Side-chain substitutions in a minibinder against a Collinsella DUF3850 protein

The target was a DUF3850 domain-containing protein from an unclassified Collinsella, possibly a single domain of it: MTKSTVATLKIRPSIFDLIRKGIKEYEIRDSSLEGVDIICYLDSETGAFLGSFTVDGVERVGRSADQQTIERSGVNVDTFFELFPPASVGGPDALWVAKLQKPVDINDALGIG

The starting design was an 83-residue minibinder: MLIARREKEDEEDGLISIAEIYRDKDGNFYLAVTVKDKKTGKVVFNLELRLISDHLEELDDSDIEFFLDLADKIVERYIELRR

This is the structural model for those sequences.
């Protein structure tokens, strides 16, 4: 049986609404999303399941995020660098950018029926 | 290292389901789902997933509860399909 990789990520419901509407197309984290097939979003305050998406690839980007990465984040530049400080002030060496493909019922994505 | 385990019995269909969340020696997290025929003990379904969660040196309680609930949904889908 093929082994899938499933991630749980905490998110504010207001940000998840942007994902659900297709406005925010990318997930950006300072920890590795390498190999992830499905992201399951949980409410950051309650832990409640909000929804899941298939992933169309994960890219590792360098310390100083370029303009494209900042635009993909869906936040302004000041907020971006508060979340992901540059390496020059102790920020992460890399960021991981996952392209969110489509909402999915996780059983369907796992091929169970 | 076993992190969590949930066992359920489906008396109507004569099945036992076992969900286990564990961490291997390399630090990777997995969810293993096994369904057995209660009478014969034979495995009739299994699935293993690699797990990633936020800020990961550990799975927190909400991650664990989510993945155990996911295992329940997986078993429910399997049982529905075998009928």
């Amino acid at each position: 049986m093929t082994k899938s990789t499933v991630a749980t990520l905490k998110i504010r419901p207001s940000i998840f609404d942007l994902i659900r509407k297709g406005i925010k197309e990318y997930e950006i984290r300072d920890s590795s999303l390498e190999g992830v097939d499905i992201i399951c979003y949980l409410d950051s305050e309650t832990g409640a399941f909000l929804g899941s998406f298939t992933v169309d690839g994960v890219e590792r980007v360098g310390r100083s995020a370029d303009q494209q990465t900042i635009e993909r984040s869906g936040v302004n530049v000041d907020t971006f660098f508060e979340l992901f400080p540059p390496a020059s002030v102790g920020g992460p060496d890399a960021l991981w950018v996952a392209k969110l493909q489509k909402p999915v019922d996780i059983n369907d994505a796992l091929g169970i029926g | 290292m076993l992190i969590a385990r949930r066992e359920k019995e489906d008396e109507e269909d004569g099945l036992i389901s076992i969900a286990e969340i564990y961490r291997d020696k390399d630090g990777n997290f997995y969810l293993a789902v096994t369904v057995k025929d209660k009478k014969t003990g034979k495995v009739v379904f299994n699935l293993e997933l690699r797990l990633i969660s936020d800020h990961l040196e550990e799975l927190d309680d909400s991650d664990i509860e989510f993945f155990l609930d996911l295992a329940d949904k997986i078993v429910e889908r399997y049982i529905e399909l075998r009928r």

The site had two parts. Binder strand 4 paired with the target backbone from S4 to T8, leading into a loop near target K10 and R29. Binder helix 1 lay across target V6, T8, C40, L42 and F49 and continued along the target's C-terminal stretch, D105 to G113. All structures and outcomes described here were computed, and none was measured by experiment.

Swapping in Y78M, on helix 1, was predicted to leave an equally good binder of the target. Tyrosine only grazed target I112 and methionine did the same, so the ring apparently contributed little. The starting design remained the running best.

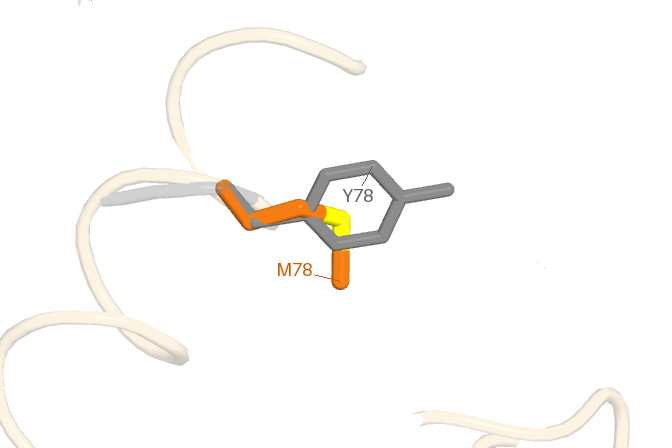
Y78M, with the old side chain gray and the new one orange; target residues, blue in the close-ups, are too distant to be drawn here. In every panel, a dashed line is a polar contact in that particular model; a bond that most other predictions lack is treated as absent in the text.

For the variant carrying F67L, also on helix 1, predicted association was on par with the running best. Phenylalanine packed against target V6 and T8, whereas leucine reached only T8. Elsewhere, binder I52 gained contact with target L33, and binder R50 lost its hydrogen bond to the target E34 backbone. A smaller hydrophobic residue seemed adequate, but F67 stayed.

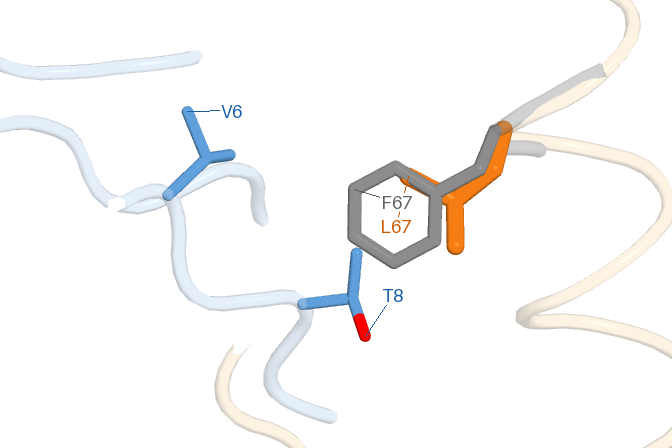
F67L beside target V6 and T8.

E48R, on strand 4, made no real difference to computed complex formation. Glutamate had packed against target K3 and formed a salt bridge with it, while arginine merely brushed target V6. The binder shifted, losing contacts with target K3, S4 and T5 but gaining hydrophobic ones with V6, L110 and I112. These changes may have offset one another, and E48 was retained.

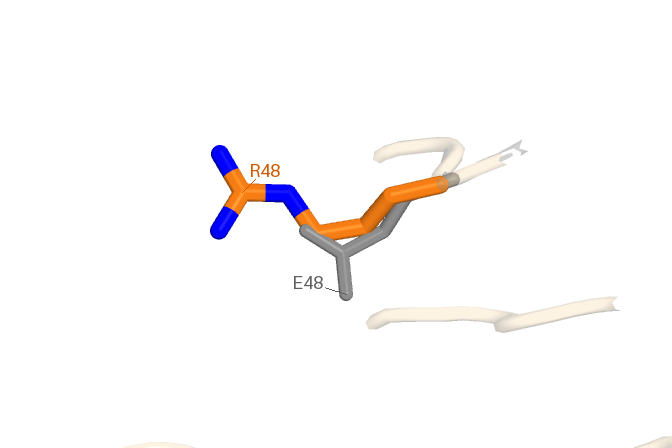
E48R, with the old binder laid onto the new pose and no target residue near enough to draw.

Introducing I52K, further along strand 4, gave a binder predicted to be stronger. Lysine preserved isoleucine's packing on target T5 and A7 and its backbone pairing with V6 and T8. It added a further backbone hydrogen bond to T8 and one to the target E34 backbone, while binder R50 gave up its bonds to T5 and E34. Lysine probably suited this spot because its hydrocarbon stem can pack while its amino group reaches a backbone carbonyl. This variant became the running best.

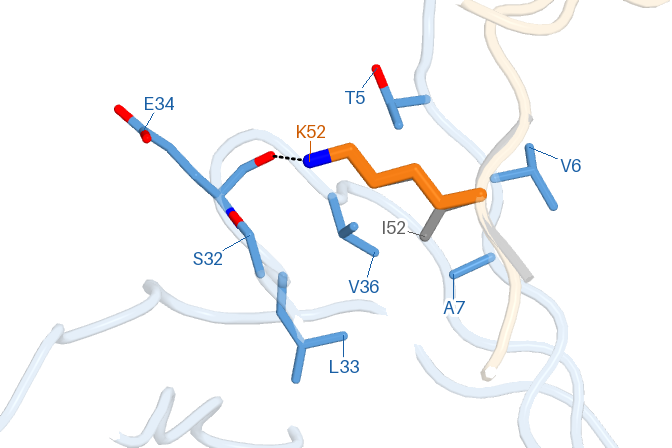
I52K among target T5, V6, A7, S32, L33, E34 and V36.

With K73E on helix 1, modelled association matched that of the running best. The backbone of K73 had hydrogen-bonded to target N107, whereas glutamate made only glancing contact with I106 and N107. Neither that bond nor the positive charge appeared essential, and the substitution was not kept.

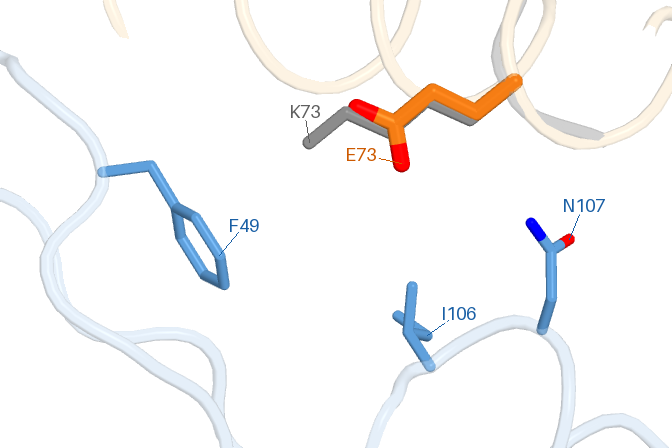
K73E near target F49, I106 and N107.

E65K, another charge reversal on helix 1, had no appreciable effect on predicted complex formation. Neither side chain made lasting contact with the target, which probably explains the indifference. E65 stayed.

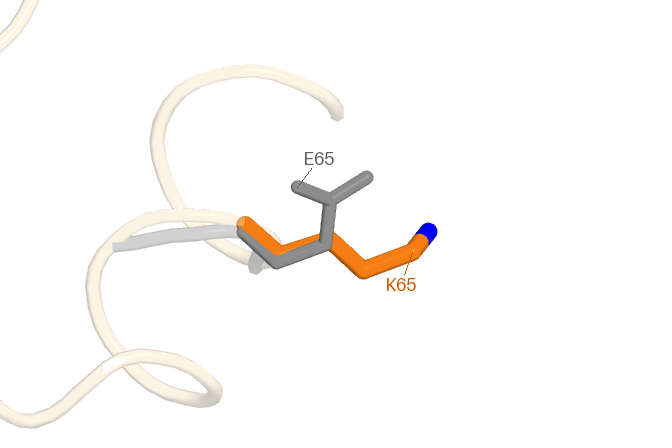
E65K, with no target residue close enough to be drawn.

Swapping in L56P, in the loop after strand 4, was predicted to strengthen binding. Leucine had packed on target S31, which proline scarcely reached. However, binder K52 gained a hydrogen bond to target S32, and binder D54 a salt bridge with target K10. Proline restricts the backbone, so it may have held the loop in a shape that served these neighbors. The I52K/L56P variant became the running best.

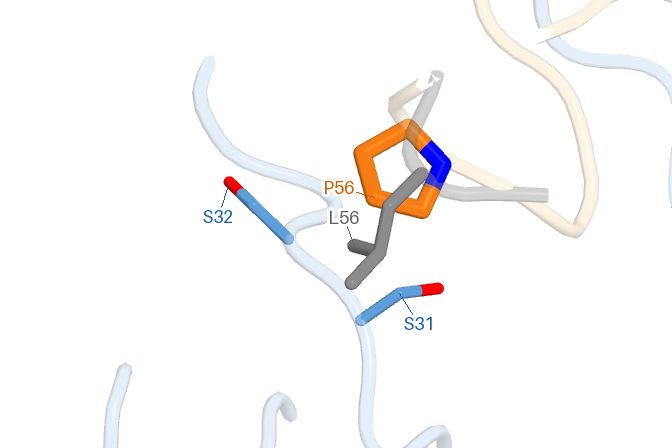
L56P beside target S31 and S32.

When K73E was made on this new background, predicted association was again on par with the running best. This time the backbone hydrogen bond to target N107 survived, as a bond that needs no particular side chain can. K73 was retained.

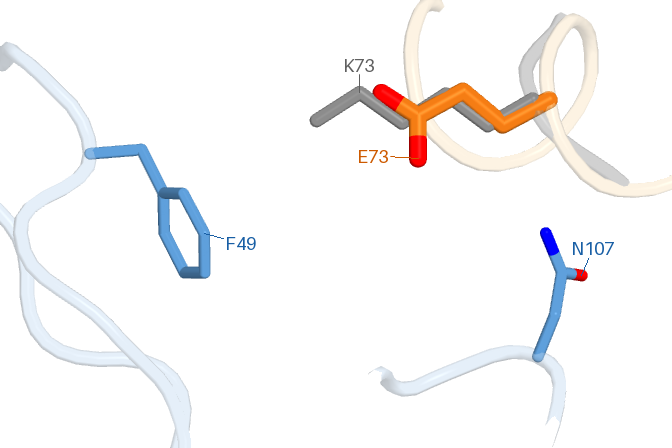
K73E near target F49 and N107.

S53A, at the start of the loop, left computed complex formation about the same. Serine lightly touched target T8, L9 and S31, and alanine still skimmed T8 and S31. Although binder K52 lost its bond to target S32, the serine hydroxyl seemed dispensable. The running best was unchanged.

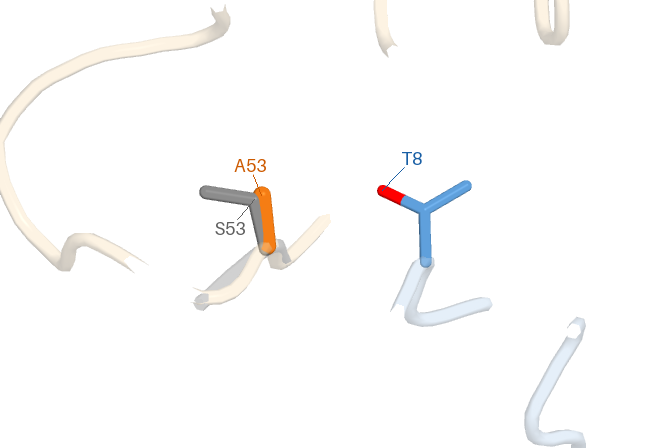
S53A beside target T8.

Introducing R77V on helix 1 gave a binder predicted to be weaker. Arginine formed salt bridges with target D105 and D108, hydrogen-bonded to the I112 backbone and packed on N107 and I112. Valine kept only the packing, and binder K73 lost its bond to target N107. This acidic patch appeared to need a long, positively charged partner, and R77 stayed.

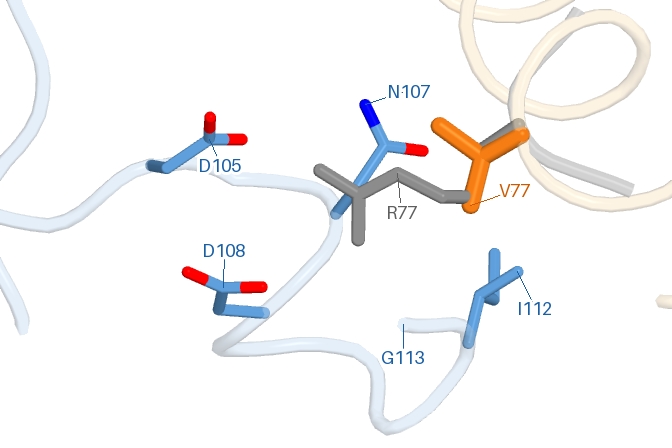
R77V with target D105, N107, D108, I112 and G113.

For the variant carrying F66I, on helix 1, predicted association was strongly disfavored relative to the running best. The phenylalanine ring packed against target T8, C40, L42 and F49, but isoleucine reached only L42. Binder D54 also lost its packing and salt bridge with target K10. A shorter, branched side chain presumably could not cover this broad, largely nonpolar patch, so F66 was kept.

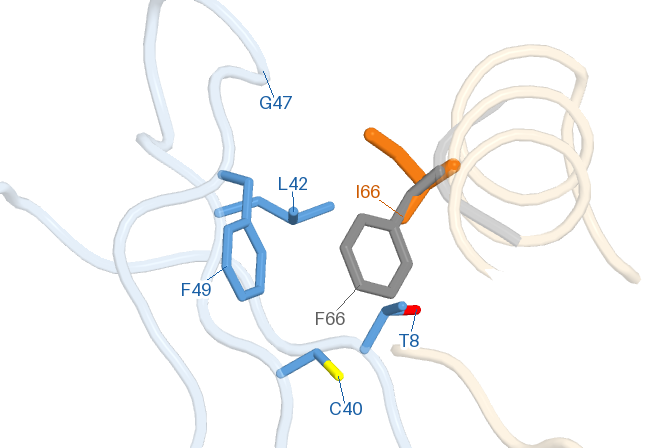
F66I against target T8, C40, L42, G47 and F49.

The computed consequence of S53E, in the loop, was a large loss in complex formation. Of serine's light contacts, glutamate kept only the one with target T8. Binder K52 lost its bond to target S32 and picked up packing on V36, while binder Y30 and E48 stopped packing on target K3. These changes do not readily explain so large a loss. Since alanine was tolerated, glutamate's size or charge may have been at fault. S53 remained.

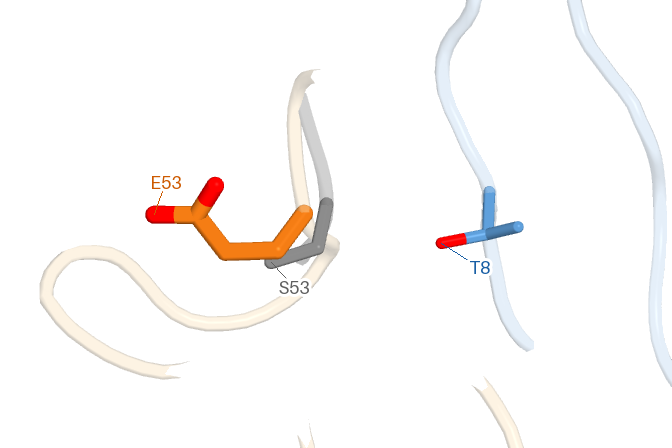
S53E beside target T8.

Swapping in Y30A, on strand 3, was expected to leave binding about as strong as before. Tyrosine packed on target K3, and alanine made no persistent contact. Packing against this flexible lysine was apparently worth little, and the running best stood.

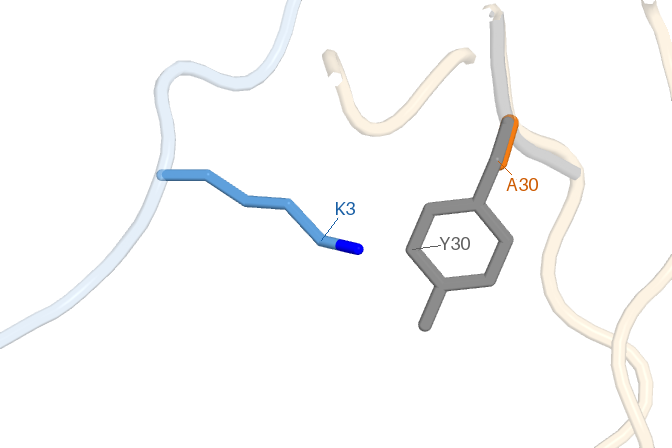
Y30A near target K3.

With D54M in the loop, modelled association was less favorable than for the running best. Aspartate formed salt bridges with target K10 and R29, packed on L9 and K10, and took part in hydrogen bonds with T8, K10 and S31. Methionine kept the backbone pairing with T8 and packed on L9, S32 and L33, but lost the other polar contacts, as well as the bond from binder K52 to target S32. Extra packing seemingly could not replace charge pairing, and D54 stayed.

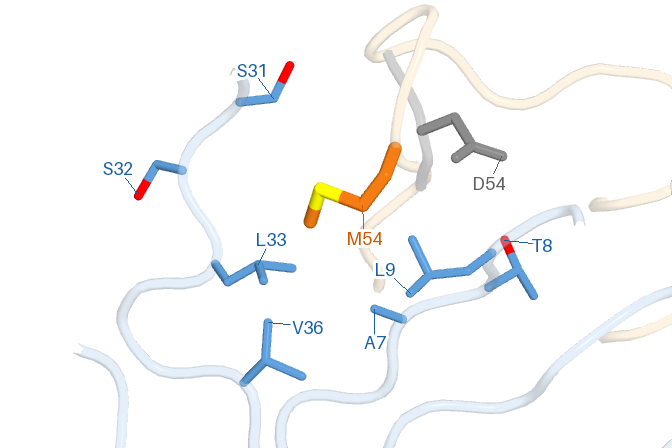
D54M among target A7, T8, L9, S31, S32, L33 and V36.

D54W, at the same position, brought a large predicted loss in complex formation. Tryptophan kept the pairing with target T8 and packed on L9 and R29, but the salt bridges and the bonds to K10 and S31 vanished, along with binder K52's bond to target S32. A rigid, bulky ring may have compounded the missing charge. It was not carried forward.

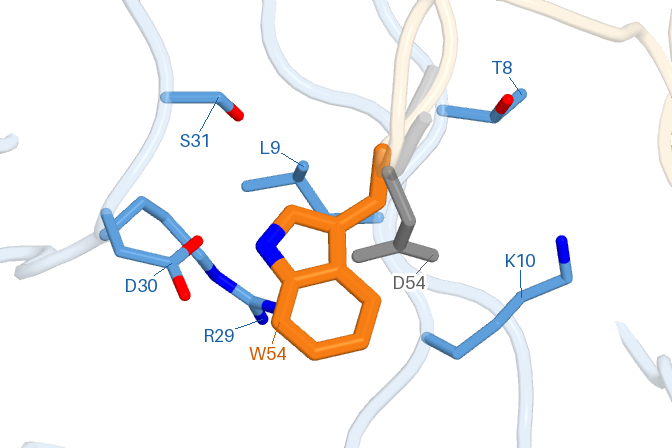
D54W among target T8, L9, K10, R29, D30 and S31.

Introducing L49F on binder strand 4 was predicted to weaken binding. Leucine packed on target L110, and phenylalanine added S4 and V6, yet binder I74 lost its own contact with L110. The larger ring may have crowded the junction of strand and helix, so L49 was retained.

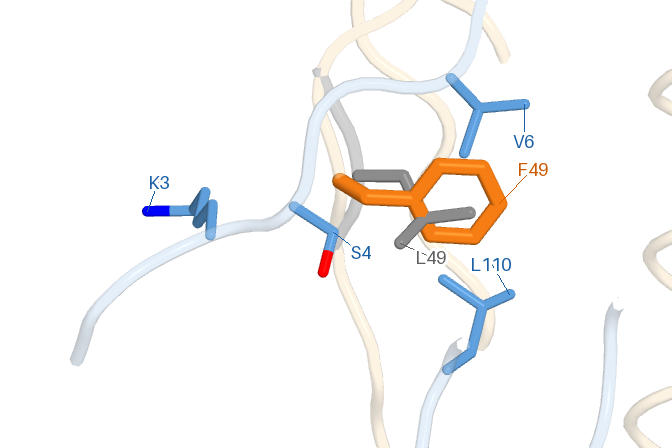
L49F with target K3, S4, V6 and L110.

For the variant carrying F67Q, on helix 1, predicted association was disfavored relative to the running best. Glutamine only grazed target V6 and T8, where phenylalanine had packed, and binder D54 lost its backbone pairing with T8. Given that leucine was tolerated earlier, the position seemed to need hydrophobicity more than aromaticity. F67 stayed.

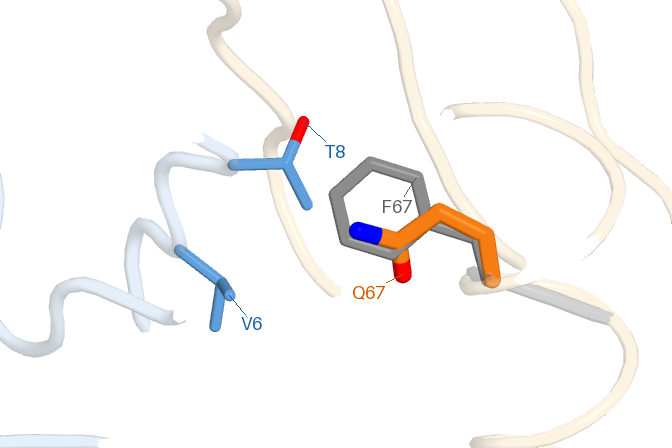
F67Q beside target V6 and T8.

The best design overall was I52K/L56P, with a confidently modelled interface and far better predicted binding than the start: MLIARREKEDEEDGLISIAEIYRDKDGNFYLAVTVKDKKTGKVVFNLELRLKSDHPEELDDSDIEFFLDLADKIVERYIELRR

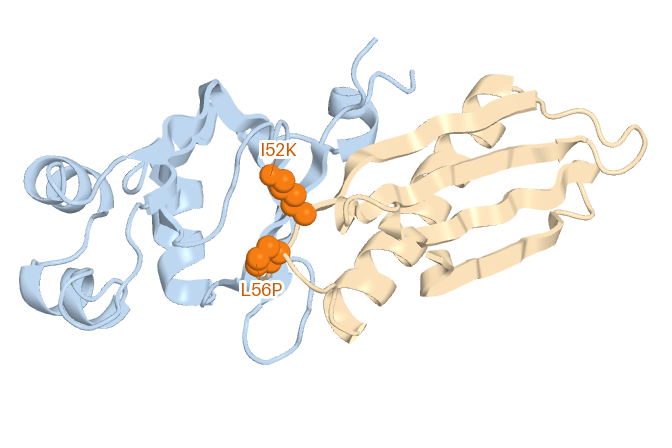
The final complex, with the target pale blue, the binder pale orange and the substituted side chains K52 and P56 as orange spheres.

The predictions favored a binder that paired its backbone with target S4 to T8 through positions 50 to 54 and covered the adjacent nonpolar surface with a helix. On that helix, they favored an aromatic ring at 66 for the patch around target C40, L42 and F49, a hydrophobic residue at 67, and arginine at 77 for target D105 and D108. Binder L70, I74 and L81 added packing, and D60 and D63 paired with target K10, though none of these was varied. In the strand and loop, the preferred residues were leucine at 49, lysine at 52, a small residue at 53, aspartate at 54 facing target K10 and R29, and proline at 56. Binder positions 30, 48, 65, 73 and 78 tolerated the substitutions tried. The predictions argued against added bulk at 49, glutamate at 53, large uncharged residues at 54, a shorter branched residue at 66, a polar one at 67, and a short, uncharged one at 77.